Target, the DUF2493 domain-containing protein from Bacteria: MMRIGVTGSRYPRPNQILDSLRRILIEKGATELHHGDCLGFDAQAHDLAASMGIRTVAHPPQDPRMRAFKDADEIRSPLPYLDRNRNIVAESEYIVAAPDGPERVRSGTWATVRYAKRTRVRGIVLADRTKTDHECVADCVADHPTGHLSY
Binder, starting design: MSELARRVRARVEEATATPWEYPGDPDEARDQIVAEVVHDVAEEDPRLARPEDREAIRRTAREILRER

Predicted complex (target, then binder):
Amino acid sequence: MMRIGVTGSRYPRPNQILDSLRRILIEKGATELHHGDCLGFDAQAHDLAASMGIRTVAHPPQDPRMRAFKDADEIRSPLPYLDRNRNIVAESEYIVAAPDGPERVRSGTWATVRYAKRTRVRGIVLADRTKTDHECVADCVADHPTGHLSY
Amino acid sequence: MSELARRVRARVEEATATPWEYPGDPDEARDQIVAEVVHDVAEEDPRLARPEDREAIRRTAREILRER
Repeated sequence: MMRIGVTGSRYPRPNQILDSLRRILIEKGATELHHGDCLGFDAQAHDLAASMGIRTVAHPPQDPRMRAFKDADEIRSPLPYLDRNRNIVAESEYIVAAPDGPERVRSGTWATVRYAKRTRVRGIVLADRTKTDHECVADCVADHPTGHLSY
Repeated sequence: MSELARRVRARVEEATATPWEYPGDPDEARDQIVAEVVHDVAEEDPRLARPEDREAIRRTAREILRER
């Protein structure tokens, strides 16, 4: 059994990132894909896994505003955002993270990555370096998203 | 070693204990780990969250990673 969880931007990721996810799902022998049922990377990962015949498990947030409402094979009860993310990590042997930029204090994706590391869950960060250009001056602080997500 | 260096070393060890992959340029991978350490230290102790403190943390983390 190989359960792979995903976390990532609420904005769609480019095909290069999705091609990388596909290769990972194949190479790891994924039996389930777990996602947070948000718009963007979660929704893309769901569609990709479903197209590959991989069982999909949605962990929706209680707040429906950014929810994709994917028709997953299993849909868990909605939970507060942080609890939902913790469950995804806890039910995964490997995490694929696709943030839309460098580490930020208030990034939900990066908070999930940090939580996975603290709980000894392995993973990969797939960053799109071909696109953004708020020139990442070395070690500069990027714009903050709304919400404070820290464990 | 200084107290700052001790704190930074602990967070570097935590950030690197579980294998994670950062495909691409090795310098970018290092910078992502350093950014994580800066955020963790500054969140743990808000007195270390000013720009000059973050820069000191960054330098220290890079030095520790270079030793390894």
Every structure and every binding outcome described here is computed, not measured in a laboratory.

## Round 1: Trp20, Glu36 and Arg62

Problem: The parent, meaning the best design so far, is at this point the starting design. What happens with p.Trp20Tyr/p.Glu36Tyr/p.Arg62Tyr, which puts tyrosine at one loop position, one in helix 2 and one in helix 3?

Solution: The triple mutant is predicted to bind far worse, so the parent stays. In the parent, binder Trp20 lies against target Ile95, Val113, Ala116, Lys117, Arg122, Gly123, Ile124 and Val125, and its side chain hydrogen-bonds to the backbone of Val121. Binder Glu36 forms a salt bridge with target Lys117 and also contacts Arg114, while Arg62 has no lasting target contact. The variant's placement is too uncertain to read new contacts. Tyrosine is smaller than tryptophan and carries no charge to replace glutamate's, so either loss may contribute; the round cannot separate them.

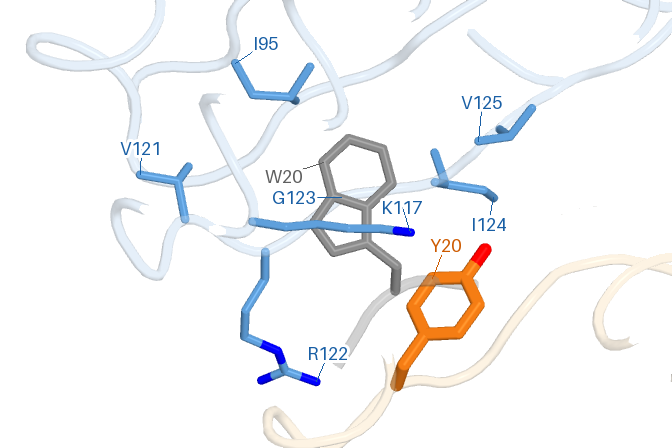
Binder p.Trp20Tyr laid onto the parent's pose, with the old side chain in gray, the new one in orange and target residues including Ile95, Lys117, Val121 and Ile124 in blue. In every panel, a dashed line is a polar contact in that particular model; a bond that most other predictions lack is treated as absent in the text.

## Round 2: Trp20, Ala35 and His39

Problem: Can a polar side chain serve at position 20 if helix 2 gains aromatics? The mutation is p.Trp20Gln/p.Ala35Trp/p.His39Tyr.

Solution: It comes out far behind in the prediction, and the parent is unchanged. Trp20 has the broad contact surface described above; binder Ala35 touches target Glu103, and His39 touches Arg104. None of the replacements can be placed reliably. Glutamine has no aromatic surface, which probably costs something against the greasy residues around Trp20, but the two helix changes may share the blame.

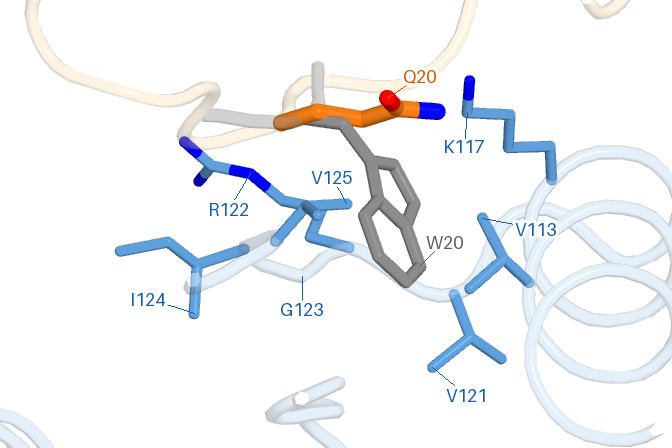
Binder p.Trp20Gln laid onto the parent's pose, with target Val113, Lys117, Val121, Arg122 and Ile124 among the residues drawn.

## Round 3: Trp20, Glu28 and Glu36

Problem: How does p.Trp20Tyr/p.Glu28Asp/p.Glu36Leu fare, with a smaller aromatic in the loop, a shorter acid early in helix 2 and a greasy residue farther along it?

Solution: This mutation is predicted to impair binding severely, and the parent is kept. Besides the Trp20 contacts, two salt bridges are at stake: binder Glu28 with target Arg129, and Glu36 with target Lys117. The model gives no trustworthy position for the new side chains. Leucine cannot form a salt bridge, so losing the charge at position 36 is one plausible cause among three.

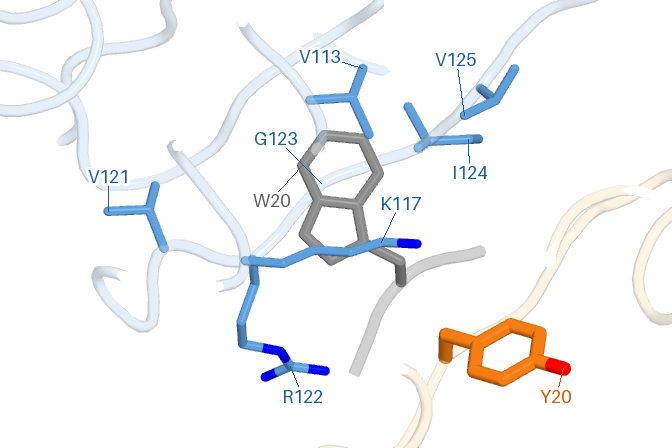
Binder p.Trp20Tyr laid onto the parent's pose, beside target residues including Val113, Lys117, Val121 and Val125.

## Round 4: Ala35

Problem: Is there anything to gain from a large aromatic in place of a small alanine in helix 2, as in p.Ala35Phe alone?

Solution: The variant is predicted to bind about as well as the parent, which therefore stays. Ala35 contacts only target Glu103; Phe35 reaches Glu103, Arg104 and Val105. Elsewhere, binder Thr18 gains contact with Lys117, Tyr22 with Trp110, and Gln32 a hydrogen bond to Glu103. Against that, Glu36 loses its packing on Lys117 and Asp40 its salt bridge with Arg114. The gains and losses may roughly cancel: a bigger side chain adds surface, but it can disturb its neighbors.

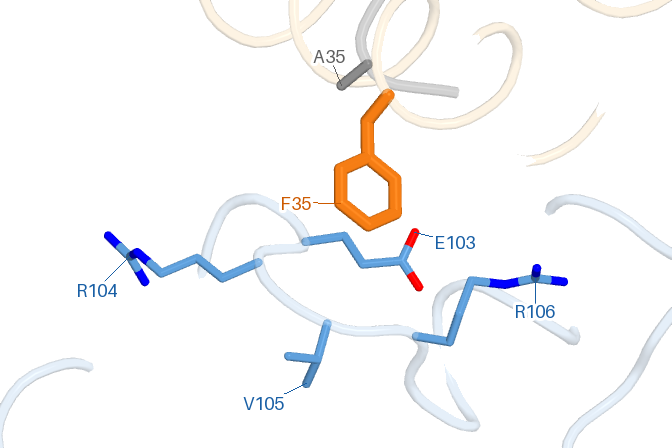
Binder p.Ala35Phe, with target Glu103, Arg104, Val105 and Arg106.

## Round 5: Ala15

Problem: Could helix 1 take the largest natural side chain in place of one of the smallest? Here p.Ala15Trp stands alone.

Solution: Far behind the parent is where it lands in the prediction, so alanine is retained. Ala15 makes only slight contact with target Lys117, and Trp15 has no dependable modelled position. The likeliest reading is that tryptophan's bulk does not suit this spot. A residue with few contacts is not necessarily free to grow.

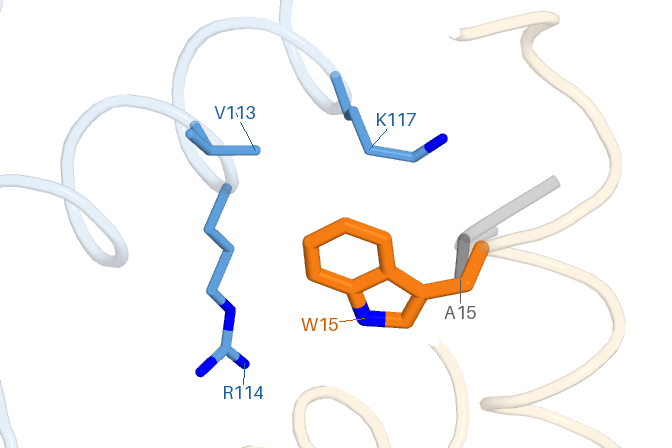
Binder p.Ala15Trp, with target Val113, Arg114 and Lys117.

## Round 6: Glu36, Glu43 and Arg62

Problem: What do three uncharged replacements do together, in p.Glu36Met/p.Glu43Ser/p.Arg62Gln?

Solution: They are predicted to bind worse, a clear loss though not among the largest, and the parent carries on. Glu36 holds its salt bridge with target Lys117, and Glu43 has a hydrogen bond to target Ser150; Arg62 has no steady partner. The variant's own contacts are not modelled with confidence. Methionine can offer greasy surface but no negative charge, which may matter beside lysine and arginine. The effect still belongs to the trio.

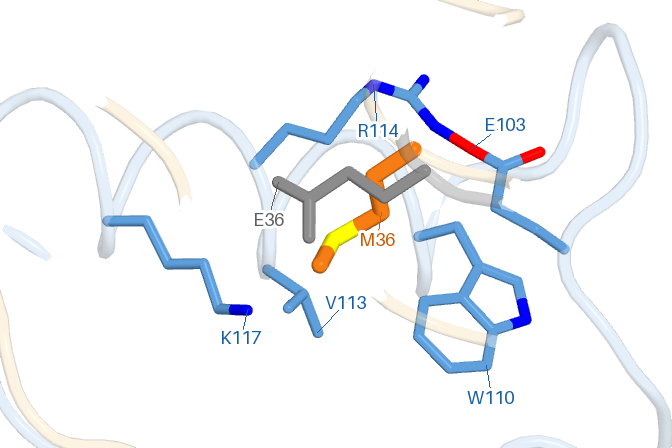
Binder p.Glu36Met, with target Glu103, Trp110, Val113, Arg114 and Lys117.

## Round 7: Glu21

Problem: If a loop residue is held mainly through its backbone, does its side chain matter? The test is p.Glu21Leu by itself.

Solution: A large loss is predicted, and the parent remains in place. Glu21 pairs backbone to backbone with target Gly123 and Val125, and also lies against Ile124. Leucine has a backbone too, so those bonds could in principle survive, yet the model cannot settle the variant's pose. The listed contacts do not explain the size of the drop. They do show that a backbone-bonded position need not tolerate any side chain.

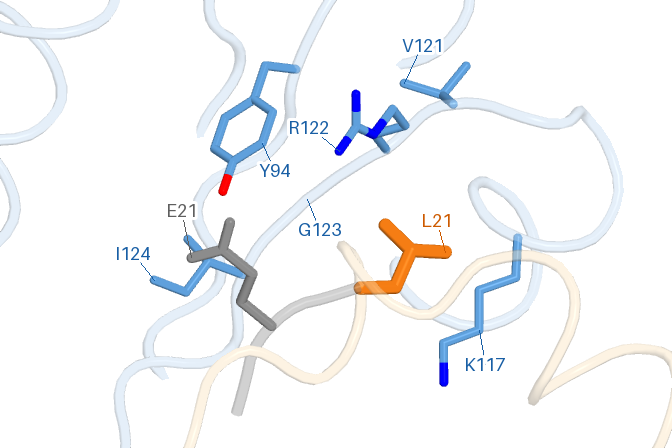
Binder p.Glu21Leu laid onto the parent's pose, with target Tyr94, Lys117, Val121, Arg122, Gly123 and Ile124.

## Round 8: Tyr22, Glu28 and Glu36

Problem: Does keeping the negative charge but shortening the side chain preserve helix 2's role? In p.Tyr22Ala/p.Glu28Asp/p.Glu36Asp, a loop tyrosine is also cut back to alanine.

Solution: The combination is predicted to bind far worse, leaving the parent as it was. Tyr22 hydrogen-bonds to target Lys117 and contacts Val125, Glu28 bridges to Arg129, and Glu36 bridges to Lys117. No replacement has a reliable position. Alanine lacks tyrosine's ring and hydroxyl, and aspartate is shorter than glutamate, so reach may be lost at all three sites. Their shares remain unknown.

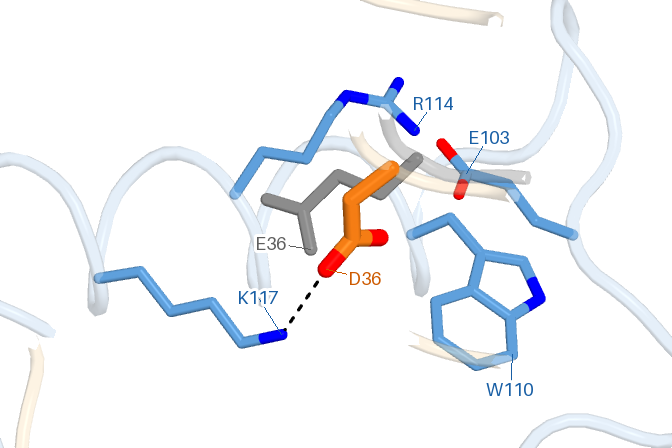
Binder p.Glu36Asp, with target Glu103, Trp110, Arg114 and Lys117.

## Round 9: Glu14, Glu21 and Glu36

Problem: What follows from reversing a charge in helix 1 while shortening two acids, as in p.Glu14Lys/p.Glu21Asp/p.Glu36Asp?

Solution: Binding is predicted to suffer heavily, and nothing is carried forward. Glu14 sits at the edge of contact with target Arg118, Glu21 pairs with the backbones of Gly123 and Val125, and Glu36 bridges to Lys117. The variant's contacts cannot be read with confidence. Lysine near arginine sets like charges against each other, a probable handicap, though the two aspartates cannot be ruled out.

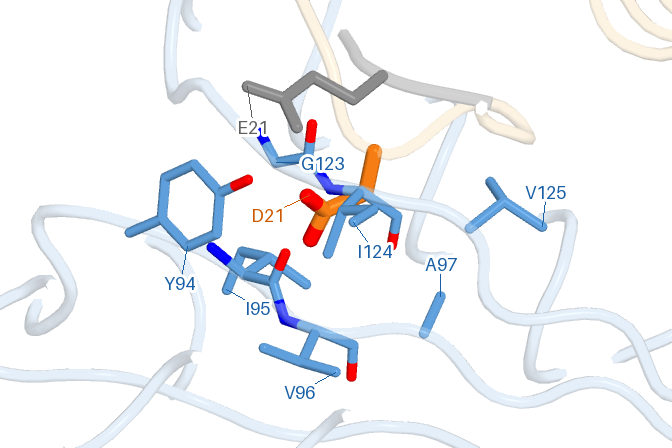
Binder p.Glu21Asp laid onto the parent's pose, with target residues including Tyr94, Ile95, Gly123, Ile124 and Val125.

## Round 10: Asp40

Problem: Must the acid at position 40 of helix 2 keep its charge? The single mutation p.Asp40Asn replaces it with a neutral residue of nearly the same size.

Solution: It comes out ahead in the prediction and becomes the new parent, so Asn40 is carried forward. Asp40 forms salt bridges with target Arg114 and Arg118, whereas Asn40 only grazes both. On contacts alone, a loss would be expected, and they do not explain the gain. One salt bridge more is not always a better predicted interface.

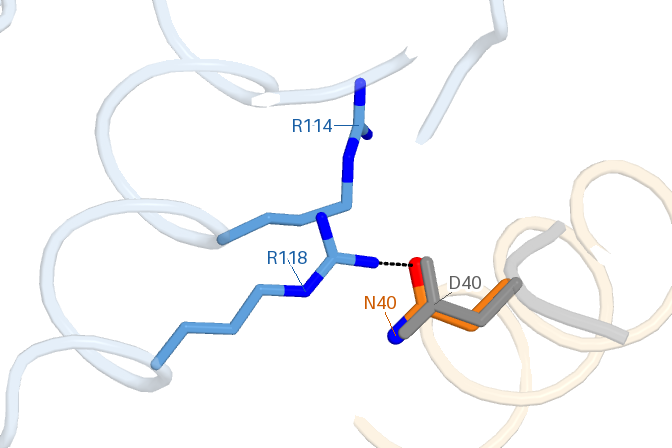
Binder p.Asp40Asn, with target Arg114 and Arg118.

## Round 11: Glu14, Pro23 and Asn40

Problem: How does the new parent respond to p.Glu14Phe/p.Pro23Ala/p.Asn40Gln, spread over helix 1, the loop and helix 2?

Solution: Well behind, according to the prediction, so Asn40 and the rest of the parent stay. Pro23 contacts target Ile124, while Glu14 and Asn40 lie only at the margins of Arg118 and, for Asn40, Arg114 as well. The model offers no firm pose for the variant. Phenylalanine removes a negative charge near a positive residue, which may hurt, but no single change can be held responsible.

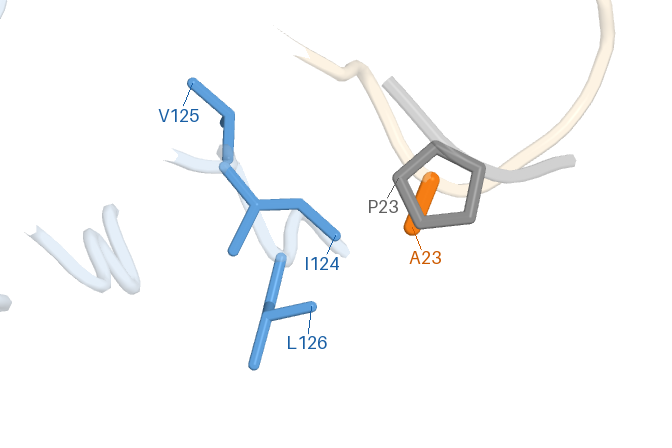
Binder p.Pro23Ala, with target Ile124, Val125 and Leu126.

## Round 12: Pro23

Problem: Would a branched, greasy residue do better than proline in the loop? This round makes p.Pro23Val alone.

Solution: On its own, the mutation is predicted to impair binding, and proline stays in the parent. Yet the contact list grows: Pro23 touches target Ile124, whereas Val23 touches Ile124 and Leu126 and adds backbone-to-backbone hydrogen bonding with Val125. Valine, unlike proline, has a backbone NH free to hydrogen-bond. The contacts do not account for the poorer result.

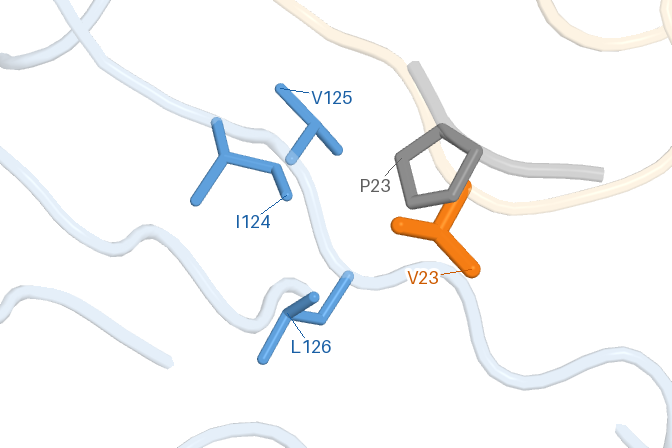
Binder p.Pro23Val, with target Ile124, Val125 and Leu126.

## Round 13: Pro23, Gly24 and Asn40

Problem: What comes of p.Pro23Met/p.Gly24Glu/p.Asn40Asp, which alters two neighboring loop residues and restores the original acid at position 40?

Solution: The prediction puts this variant far behind, and the parent holds. Pro23 contacts target Ile124, Gly24 barely reaches Arg129, and Asn40 has only marginal contact with Arg114 and Arg118. The new side chains have no dependable placement. Glycine is uniquely small, so a glutamate there may be hard to accommodate; the other two changes could matter as much.

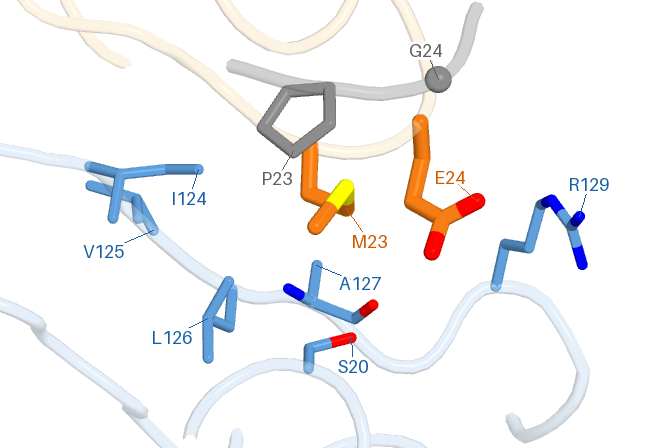
Binder p.Pro23Met/p.Gly24Glu, with target residues including Ser20, Ile124, Leu126 and Arg129.

## Round 14: Glu28, Glu36 and Glu43

Problem: Can helix 2 give up three acids at once? The mutation is p.Glu28Tyr/p.Glu36Tyr/p.Glu43Thr.

Solution: Binding is predicted to be worse, though not drastically so, and the parent is retained. Tyr36 keeps contact with target Arg114 and Lys117 but loses the salt bridge to Lys117. Tyr28 hovers near Trp110 and Val125 rather than Arg129, and Thr43 scarcely meets Ser150. Elsewhere, Thr18 loses its hydrogen bond to the Lys117 backbone and binder Arg11 comes near the like-charged Arg118, although Glu44 gains a salt bridge with Arg118. Lost negative charge against a basic surface is a likely contributor.

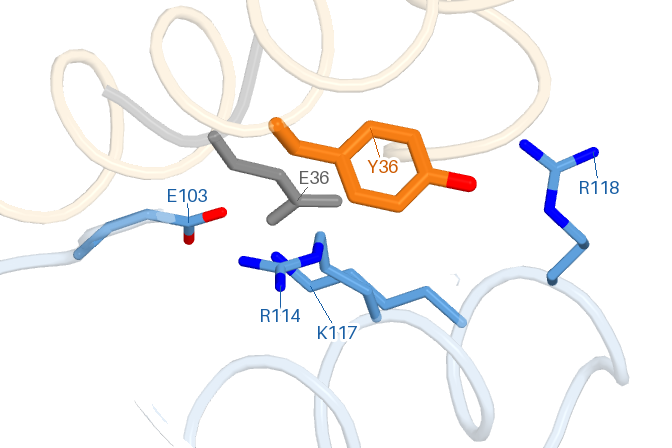
Binder p.Glu36Tyr, with target Glu103, Arg114, Lys117 and Arg118.

## Round 15: Pro19, Glu21 and Glu43

Problem: Does the loop accept two greasy residues, with a lysine added in helix 2? The variant is p.Pro19Leu/p.Glu21Met/p.Glu43Lys.

Solution: It is predicted to bind far worse, so the parent passes through unchanged. Pro19 contacts target Arg122, Glu21 pairs with the backbones of Gly123 and Val125, and Glu43 has no lasting contact in this parent. The variant cannot be positioned reliably. Exchanging two acids for methionine and lysine makes the binder less negative, probably a poor match for a basic surface, but the contributions stay entangled.

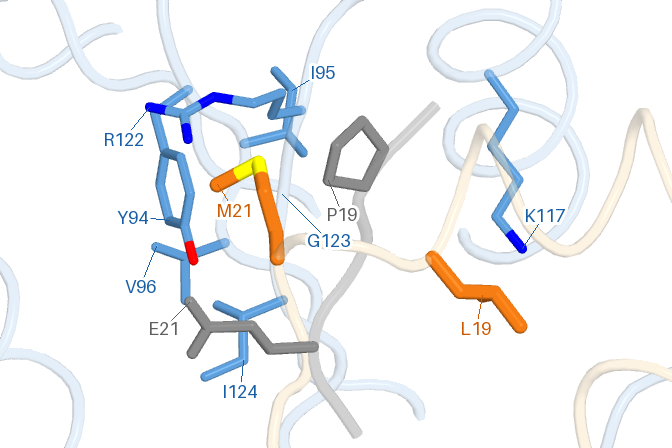
Binder p.Glu21Met/p.Pro19Leu laid onto the parent's pose, with target residues including Tyr94, Lys117, Arg122 and Ile124.

## Round 16: Pro23, Asp25 and Ala35

Problem: Valine at position 23 returns, now with company: p.Pro23Val/p.Asp25Thr/p.Ala35Val. How does the set behave?

Solution: A large improvement is predicted, and all three changes join Asn40 in the new parent. Val23 again contacts target Ile124 and Leu126 and pairs with the Val125 backbone. Val35 reaches Trp110 as well as Glu103, while Thr25 loses Asp25's faint contact with Arg129. The binder also shifts, and Glu14 now forms a salt bridge with Arg114. In exchange, Thr18 loses contact with Arg122, Gln32 with Trp110 and Glu36 with Arg114, and binder Arg11 nears the like-charged Arg114. Val23 alone is predicted to hurt, so the benefit seems to depend on the combination; which partner matters is unresolved.

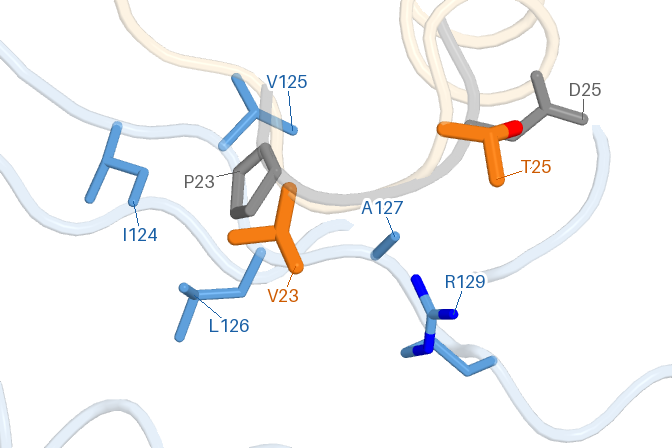
Binder p.Pro23Val/p.Asp25Thr, with target Ile124, Val125, Leu126, Ala127 and Arg129.

## The best design and what the target wants

The best design overall is this parent, predicted to bind far better than the start and carrying p.Pro23Val/p.Asp25Thr/p.Ala35Val/p.Asp40Asn: MSELARRVRARVEEATATPWEYVGTPDEARDQIVVEVVHNVAEEDPRLARPEDREAIRRTAREILRER

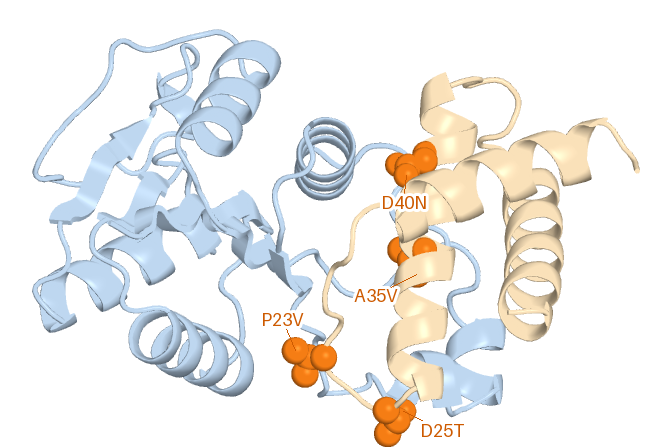
The whole final complex, with the target in pale blue, the binder in pale orange and the side chains that differ from the start as orange spheres.

The predictions favor a binder whose loop, residues 18 to 23, lies along target residues 120 to 126. Position 20 appears to want a large aromatic: Trp20 keeps its broad contacts in the final model, and every variant without it falls far behind, though always alongside other mutations. Position 21 favors glutamate, since leucine alone is predicted to be very costly. Valine at 23 can pair with the Val125 backbone, but its predicted value depends on the company it keeps.

Helix 2 faces a basic patch. Glutamate at 36 suits Lys117, and all its tested replacements fall behind, again only in combinations. In the final model, Glu14, Glu43 and Glu44 meet Arg114, and Glu28 meets Arg129. Charge is not a universal remedy, however: neutral asparagine is predicted to beat aspartate at 40. Near Glu103 the needs reverse, and Arg54 and Arg58 of helix 3 supply positive charge, while position 35 accepts a modest greasy residue such as valine.

The predictions advise against tryptophan at 15, against leucine at 21, and, with less certainty, against removing the acid at 36 or shrinking Trp20. They also suggest judging mutations in combination, because a change that looks poor alone can belong to the best set.